The starting design was a 115-residue nanobody (VHH) that lay across several strands and an adjoining loop of its target, a bacterial phenylacetic acid degradation protein. All structures here were modeled, and every effect on binding is a prediction, not a measurement.

Target sequence: MDGSGFFAKIVRGELPQAPIATLLGWKFVDFDAEQQVIKVEMQARPEFLNPAGLIHGGMLAAMLDETLSPALAATLGPGEFAPTLEIKVNFVSPAKVGRIFGTGRIVSRGRSICFLEGQLHDEQATLLATGSATSKIGRSR

Starting design: QLQLVESGGGLVQAGGSMRLSCAASRNINLDVMGWHRQAPGKQRELVAKILFDNTYYADSVKGRFTISRDNTKNTVYLQMNSLKVEDTAVYYCAAQPFLSPNLYWGQGTQVTVSS

Residues are numbered sequentially along each chain, not by an antibody scheme. In the binder's CDR3, F98 and L99 covered the target strands around E117, G118 and Q119. In CDR2, F52 rested on target K39, F101 and T103, while K49, N54 and Y56 reached the target loop running from D122 to L127. CDR1 added contacts through N29, L30 and V32. This design was the first lead.

## Variant 1: N54→M

Binder N54 lay against target F101 and hydrogen-bonded to the backbone of target E123. Set against the current lead, the N54→M variant was predicted to be a roughly equivalent binder and was not kept. Methionine held the F101 contact without the hydrogen bond, and binder L51 left target A125, suggesting that neither lost interaction was essential.

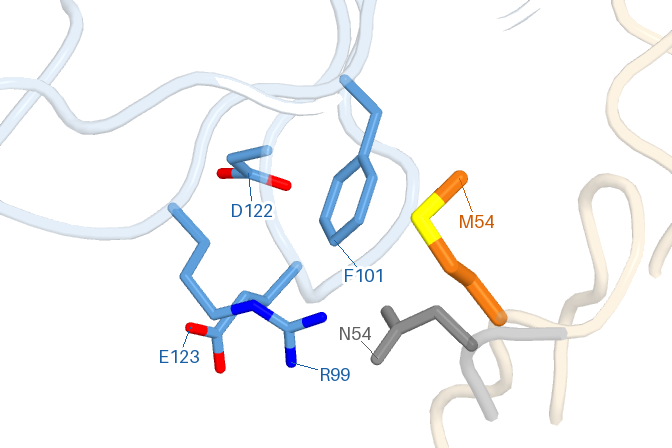
N54→M near target F101 and E123, with the old side chain gray, the new one orange and target residues blue. Throughout, dashed lines are the polar contacts of just the one model drawn; the text counts only contacts that most of the models share.

## Variant 2: V32→Y

Binder V32, in CDR1, touched target H121. The computed effect of V32→Y was strongly unfavorable for binding. The complex could not be modeled reliably; a plausible explanation is that tyrosine's ring was too large for the space beside the target loop.

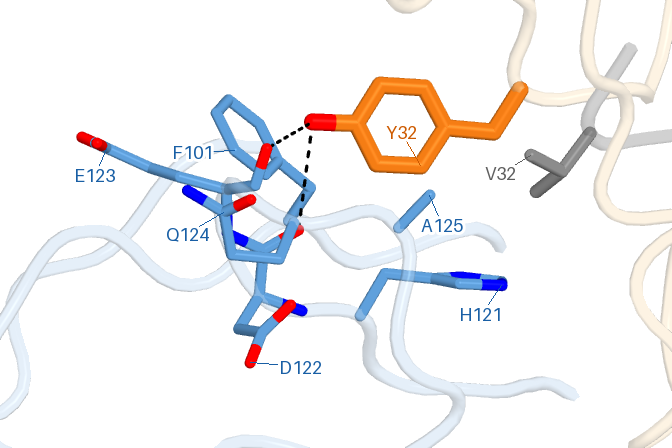
V32→Y with target F101 and the stretch from H121 to A125.

## Variant 3: F98→Q

Binder F98 spread over target T103, R105, E117, G118 and Q119. With F98→Q in place, the binder was predicted to fall far short of the current lead. No dependable binding geometry emerged. Glycine leaves an opening among a strand's side chains, and flexible, polar glutamine probably could not cover the one at target G118 as a flat ring did.

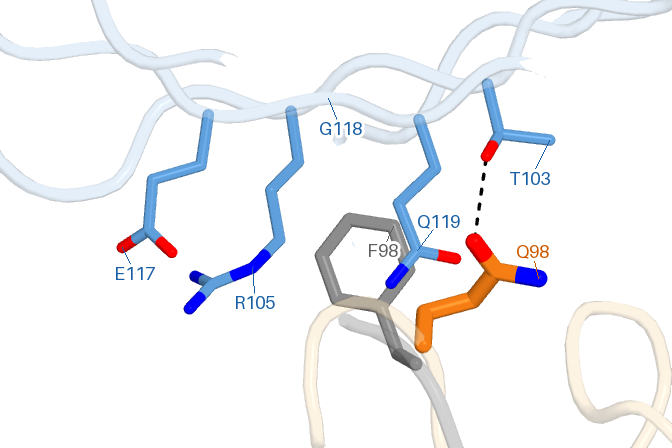
F98→Q with target T103, R105, E117, G118 and Q119.

## Variant 4: F98→H

Histidine put a smaller, more polar ring in place of binder F98 on the same five target residues. This variant was predicted to be a much weaker binder than the current lead. Its placement on the target was uncertain, which suggests that a flat ring alone was not enough.

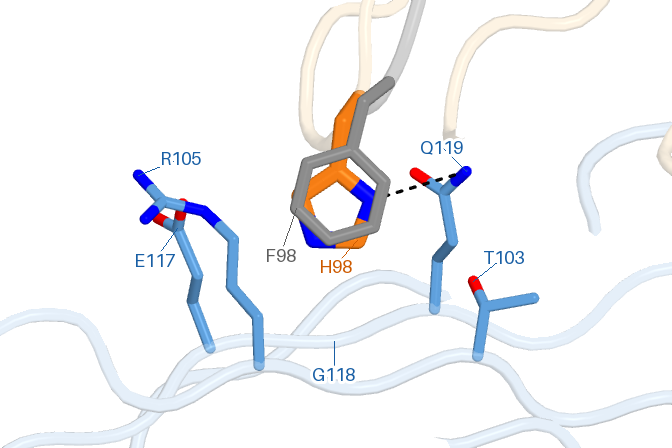
F98→H with target T103, R105 and E117 to Q119.

## Variant 5: L99→D

Binder L99 contacted target E117, G118 and T130, and its backbone hydrogen-bonded to target Q119. The modeled effect of L99→D on binding was highly unfavorable. No reliable pose was found. Aspartate would remove nonpolar surface and bring a negative charge next to target E117, a likely source of repulsion.

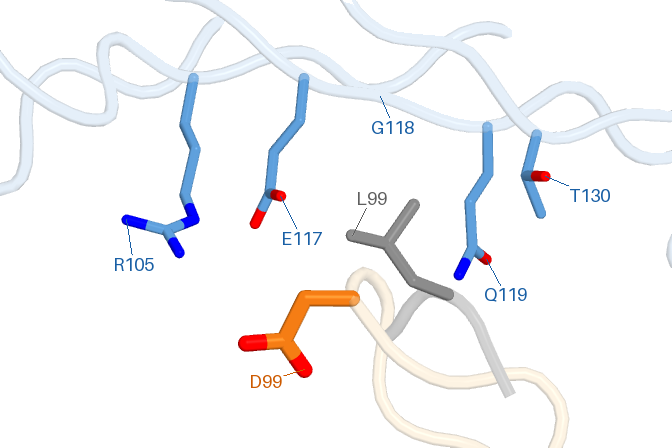
L99→D with target E117, G118, Q119 and T130.

## Variant 6: F52→L

The ring of binder F52 spanned target K39, F101 and T103. With F52→L, the binder was expected to underperform the current lead. Leucine reached only K39, and binder L51 lost its contact with target A125. The smaller side chain apparently could not bridge the strands.

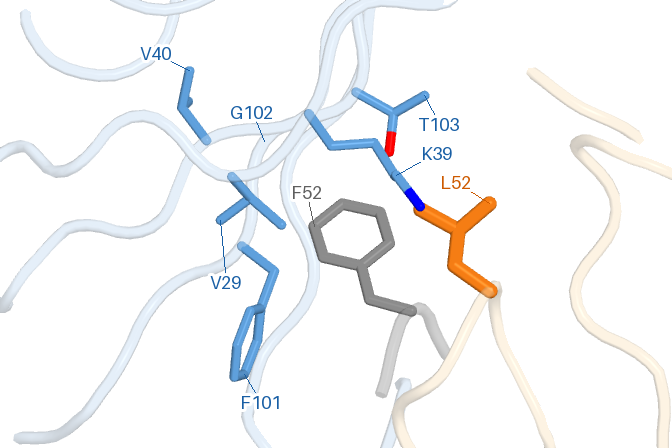
F52→L with target K39, F101 and T103.

## Variant 7: F98→L

Leucine kept the nonpolar character of binder F98 but removed its ring from the patch around target G118. Compared with the current lead, the variant was predicted to bind far more weakly. It had no trustworthy placement, so hydrophobicity without the broad, flat shape seemed insufficient.

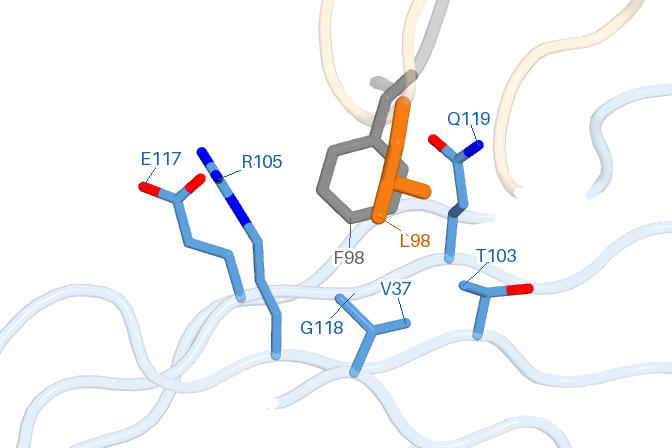
F98→L with target T103, R105 and E117 to Q119.

## Variant 8: N54→F

Phenylalanine replaced binder N54, which touched target F101 and bonded to the target E123 backbone. The predicted effect on binding was about neutral, and the lead stayed unchanged. Like methionine, phenylalanine kept only the F101 contact. The position seemed to have room for a large nonpolar side chain without rewarding one.

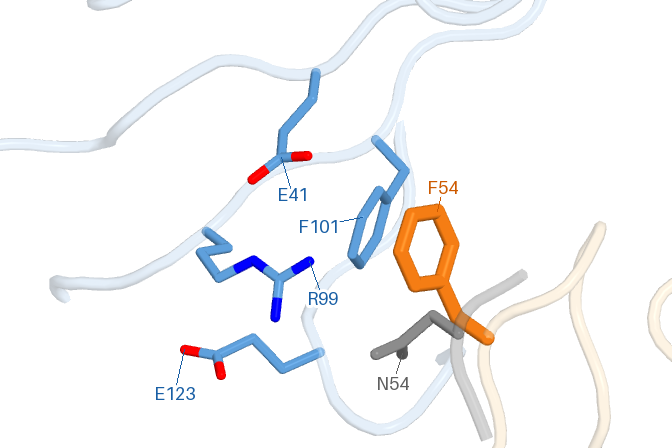
N54→F with target E41, R99, F101 and E123.

## Variant 9: F52→Y

This mutation added a hydroxyl to binder F52, the ring on target K39, F101 and T103. With F52→Y in place, the binder was predicted to outperform the current lead, and it became the new lead. Y52 still lay on K39 and T103 and now hydrogen-bonded to T103, which probably outweighed losing F101. Target A125 also switched partners from binder L51 to V32.

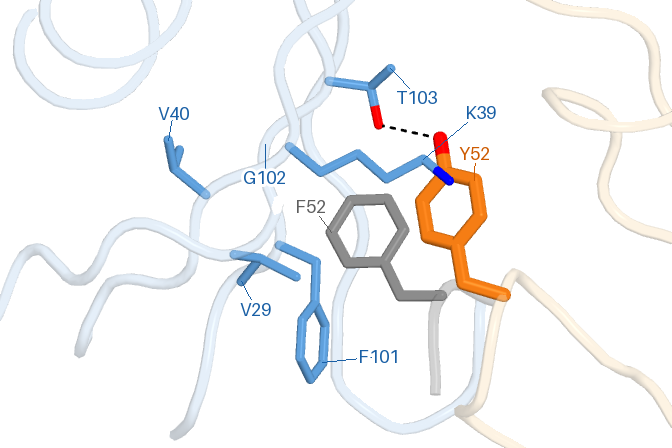
F52→Y with target K39, F101 and T103.

## Variant 10: L99→V

Valine shortened binder L99, which sat against target E117, G118 and T130. The variant was predicted to be a stronger binder than the current lead and was carried forward. V99 kept those contacts and the backbone bond to target Q119, so its own contacts did not explain the gain.

The binder may instead have settled differently. Its K49 traded a hydrogen bond to the target Q124 backbone for one to target T126. Target H121 gained a contact with binder Y52 and a hydrogen bond with binder N54, while binder V32 drew away from target H121 and A125.

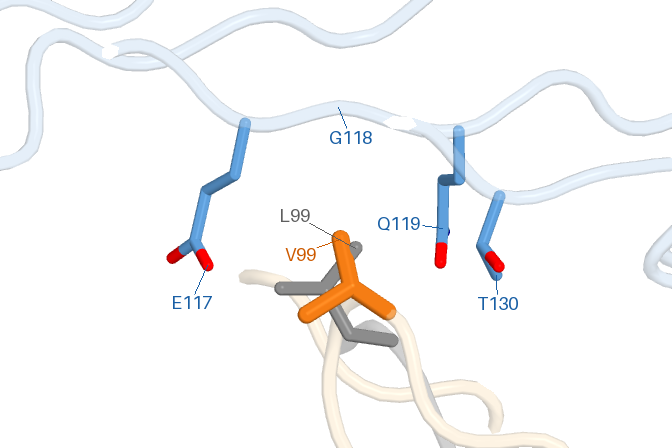
L99→V with target E117, G118, Q119 and T130.

## Variant 11: Q96→I

In the current lead, binder Q96 in CDR3 leaned on target L127. The computed effect of Q96→I was very unfavorable for binding. Isoleucine made no lasting target contact, and although some contacts formed elsewhere, binder Y52 and N54 lost their new interactions with target H121. A shorter, branched side chain may have both missed L127 and shifted the neighboring loops.

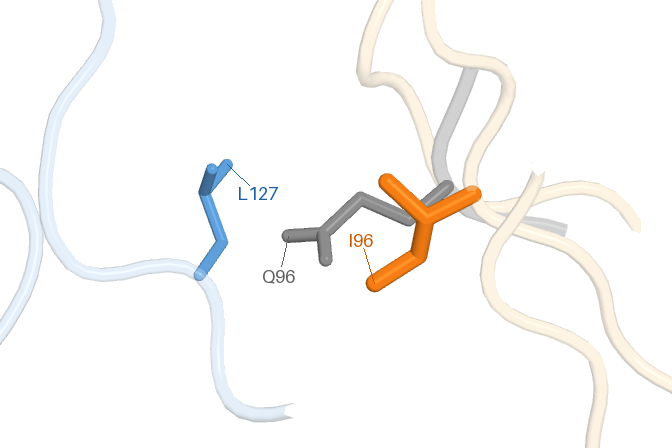
Q96→I with target L127.

## Variant 12: T55→Q

Binder T55, in CDR2, only grazed target E123 and Q124. Carrying T55→Q, the binder was predicted to trail the current lead by a wide margin. Glutamine found no stable partner on the target, binder K49 lost its bond to target T126, and binder N54 left target F101. Threonine's role may have been to support the shape of CDR2.

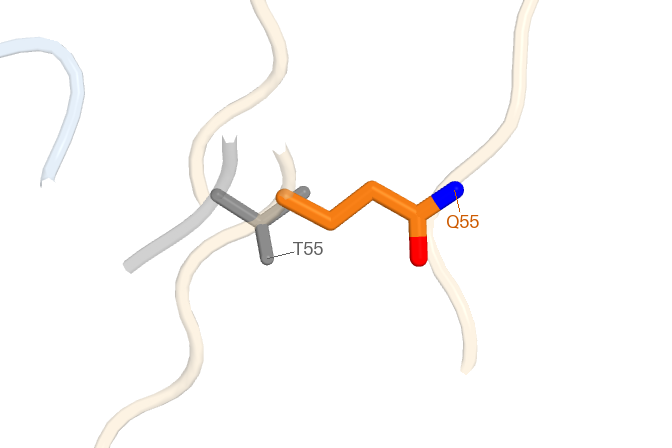
T55→Q, with no target residue close enough to be drawn.

## Variant 13: F98→W

Tryptophan enlarged the ring of binder F98 over target T103, R105 and E117 to Q119. Against the current lead, this variant was modeled as a much weaker binder. W98 kept all those contacts and added a hydrogen bond to target E117, while binder V99 lost its contact there. Crowding is possible, but the contacts do not explain so large a drop.

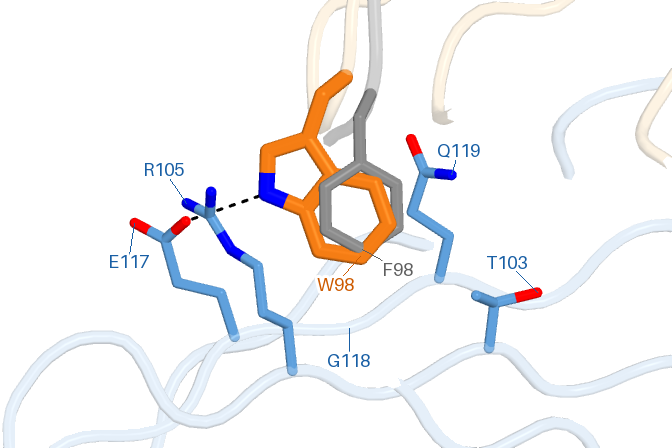
F98→W with target T103, R105, E117, G118 and Q119.

## Variant 14: Y52→S

Binder Y52 touched target K39 and H121 and hydrogen-bonded to target T103. The predicted effect of Y52→S was unfavorable for binding. Serine made only a hydrogen bond to K39. Without the ring, its hydroxyl presumably could not reach T103.

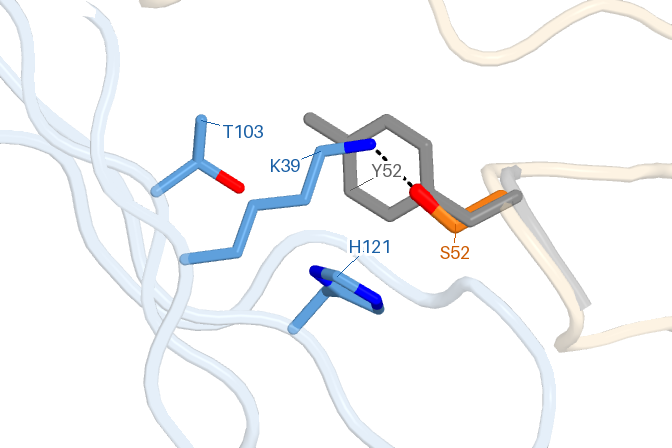
Y52→S with target K39, T103 and H121.

## Variant 15: F98→Y

Tyrosine added a hydroxyl to binder F98, which covered target T103, R105 and E117 to Q119. With this mutation, the binder was expected to perform far below the current lead. Y98 stayed on E117 to Q119 and hydrogen-bonded to the G118 backbone, but lost T103 and R105. Accommodating the hydroxyl may have pulled the ring off that strand.

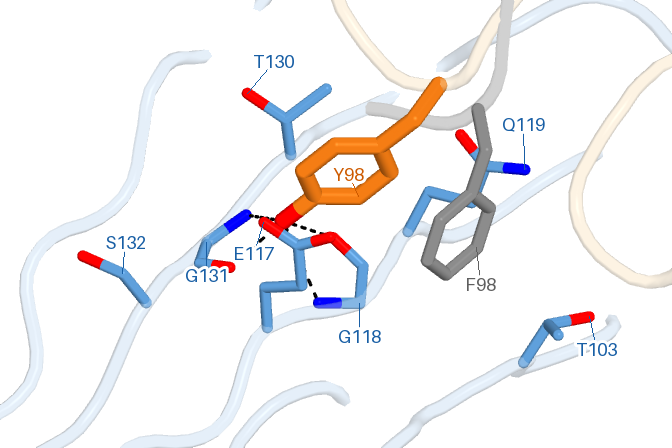
F98→Y with target T103, E117, G118, Q119 and T130.

## Variant 16: V32→I

Binder V32 now made only a glancing contact with target A125. The V32→I variant was predicted to bind more strongly than the current lead and replaced it. Isoleucine rested against target A125 and L127. Its extra carbon likely filled a small nonpolar gap that could not take tyrosine.

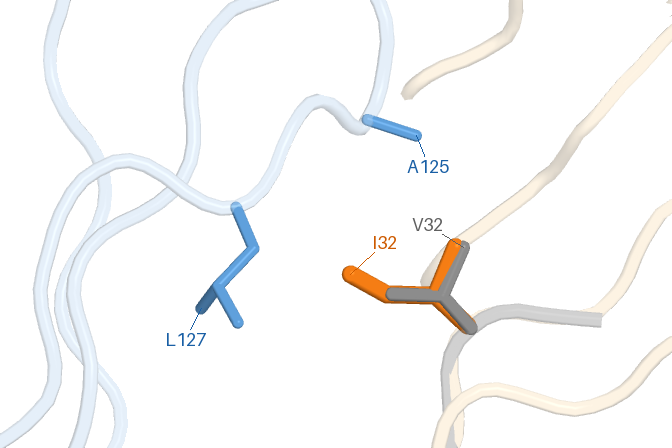
V32→I with target A125 and L127.

## Variant 17: Y52→T

Threonine replaced binder Y52, which lay against target K39 and H121 and bonded to target T103. The modeled effect on binding was strongly unfavorable. T52 touched only K39, and binder I32 lost target A125, although binder N54 regained its bond to the target E123 backbone. Lost reach is again the likely cause, but the contacts leave unclear why the penalty was so large.

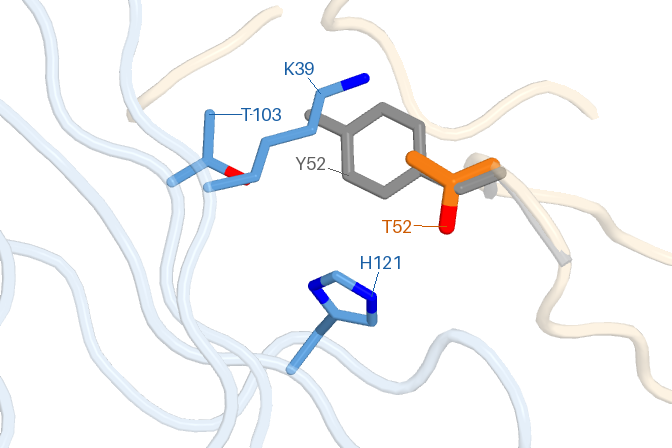
Y52→T with target K39, T103 and H121.

## The final design

The best design was F52→Y + L99→V + V32→I. It was predicted to bind far better than the start, and its interface was modeled with confidence.

Final sequence: QLQLVESGGGLVQAGGSMRLSCAASRNINLDIMGWHRQAPGKQRELVAKILYDNTYYADSVKGRFTISRDNTKNTVYLQMNSLKVEDTAVYYCAAQPFVSPNLYWGQGTQVTVSS

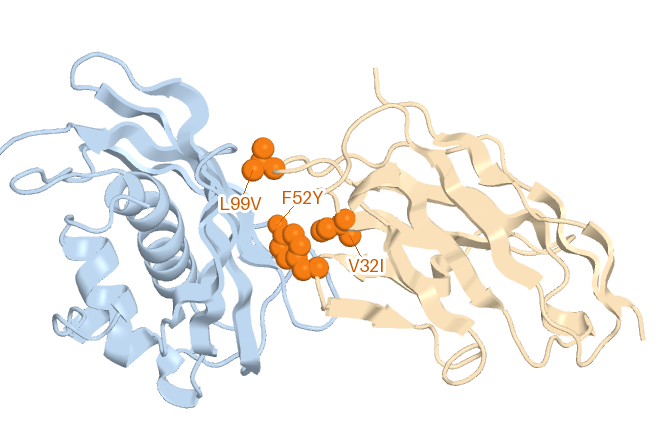
The final complex, with the target pale blue, the binder pale orange and the side chains that differ from the start as orange spheres.

## What this target wants

On the strands around target G118, the predictions favor phenylalanine at binder position 98; glutamine, histidine, leucine, tryptophan and tyrosine all fared far worse. Beside it they favor compact, nonpolar valine at 99, with its backbone bonded to target Q119. At binder 52 they favor tyrosine, whose ring meets target K39 and H121 while its hydroxyl reaches target T103.

Along the target loop, the predictions favor isoleucine at binder 32 and keeping binder Q96, both against target L127. They also favor keeping binder T55 despite its minimal contact, whereas binder 54 tolerated both large nonpolar replacements.

The predictions argue against a bulky ring at binder 32, a side chain without a ring at 52, and a negative charge at 99 beside target E117. They also caution against counting on a new hydrogen bond alone: the same added hydroxyl was computed to help at 52 and to cost heavily at 98.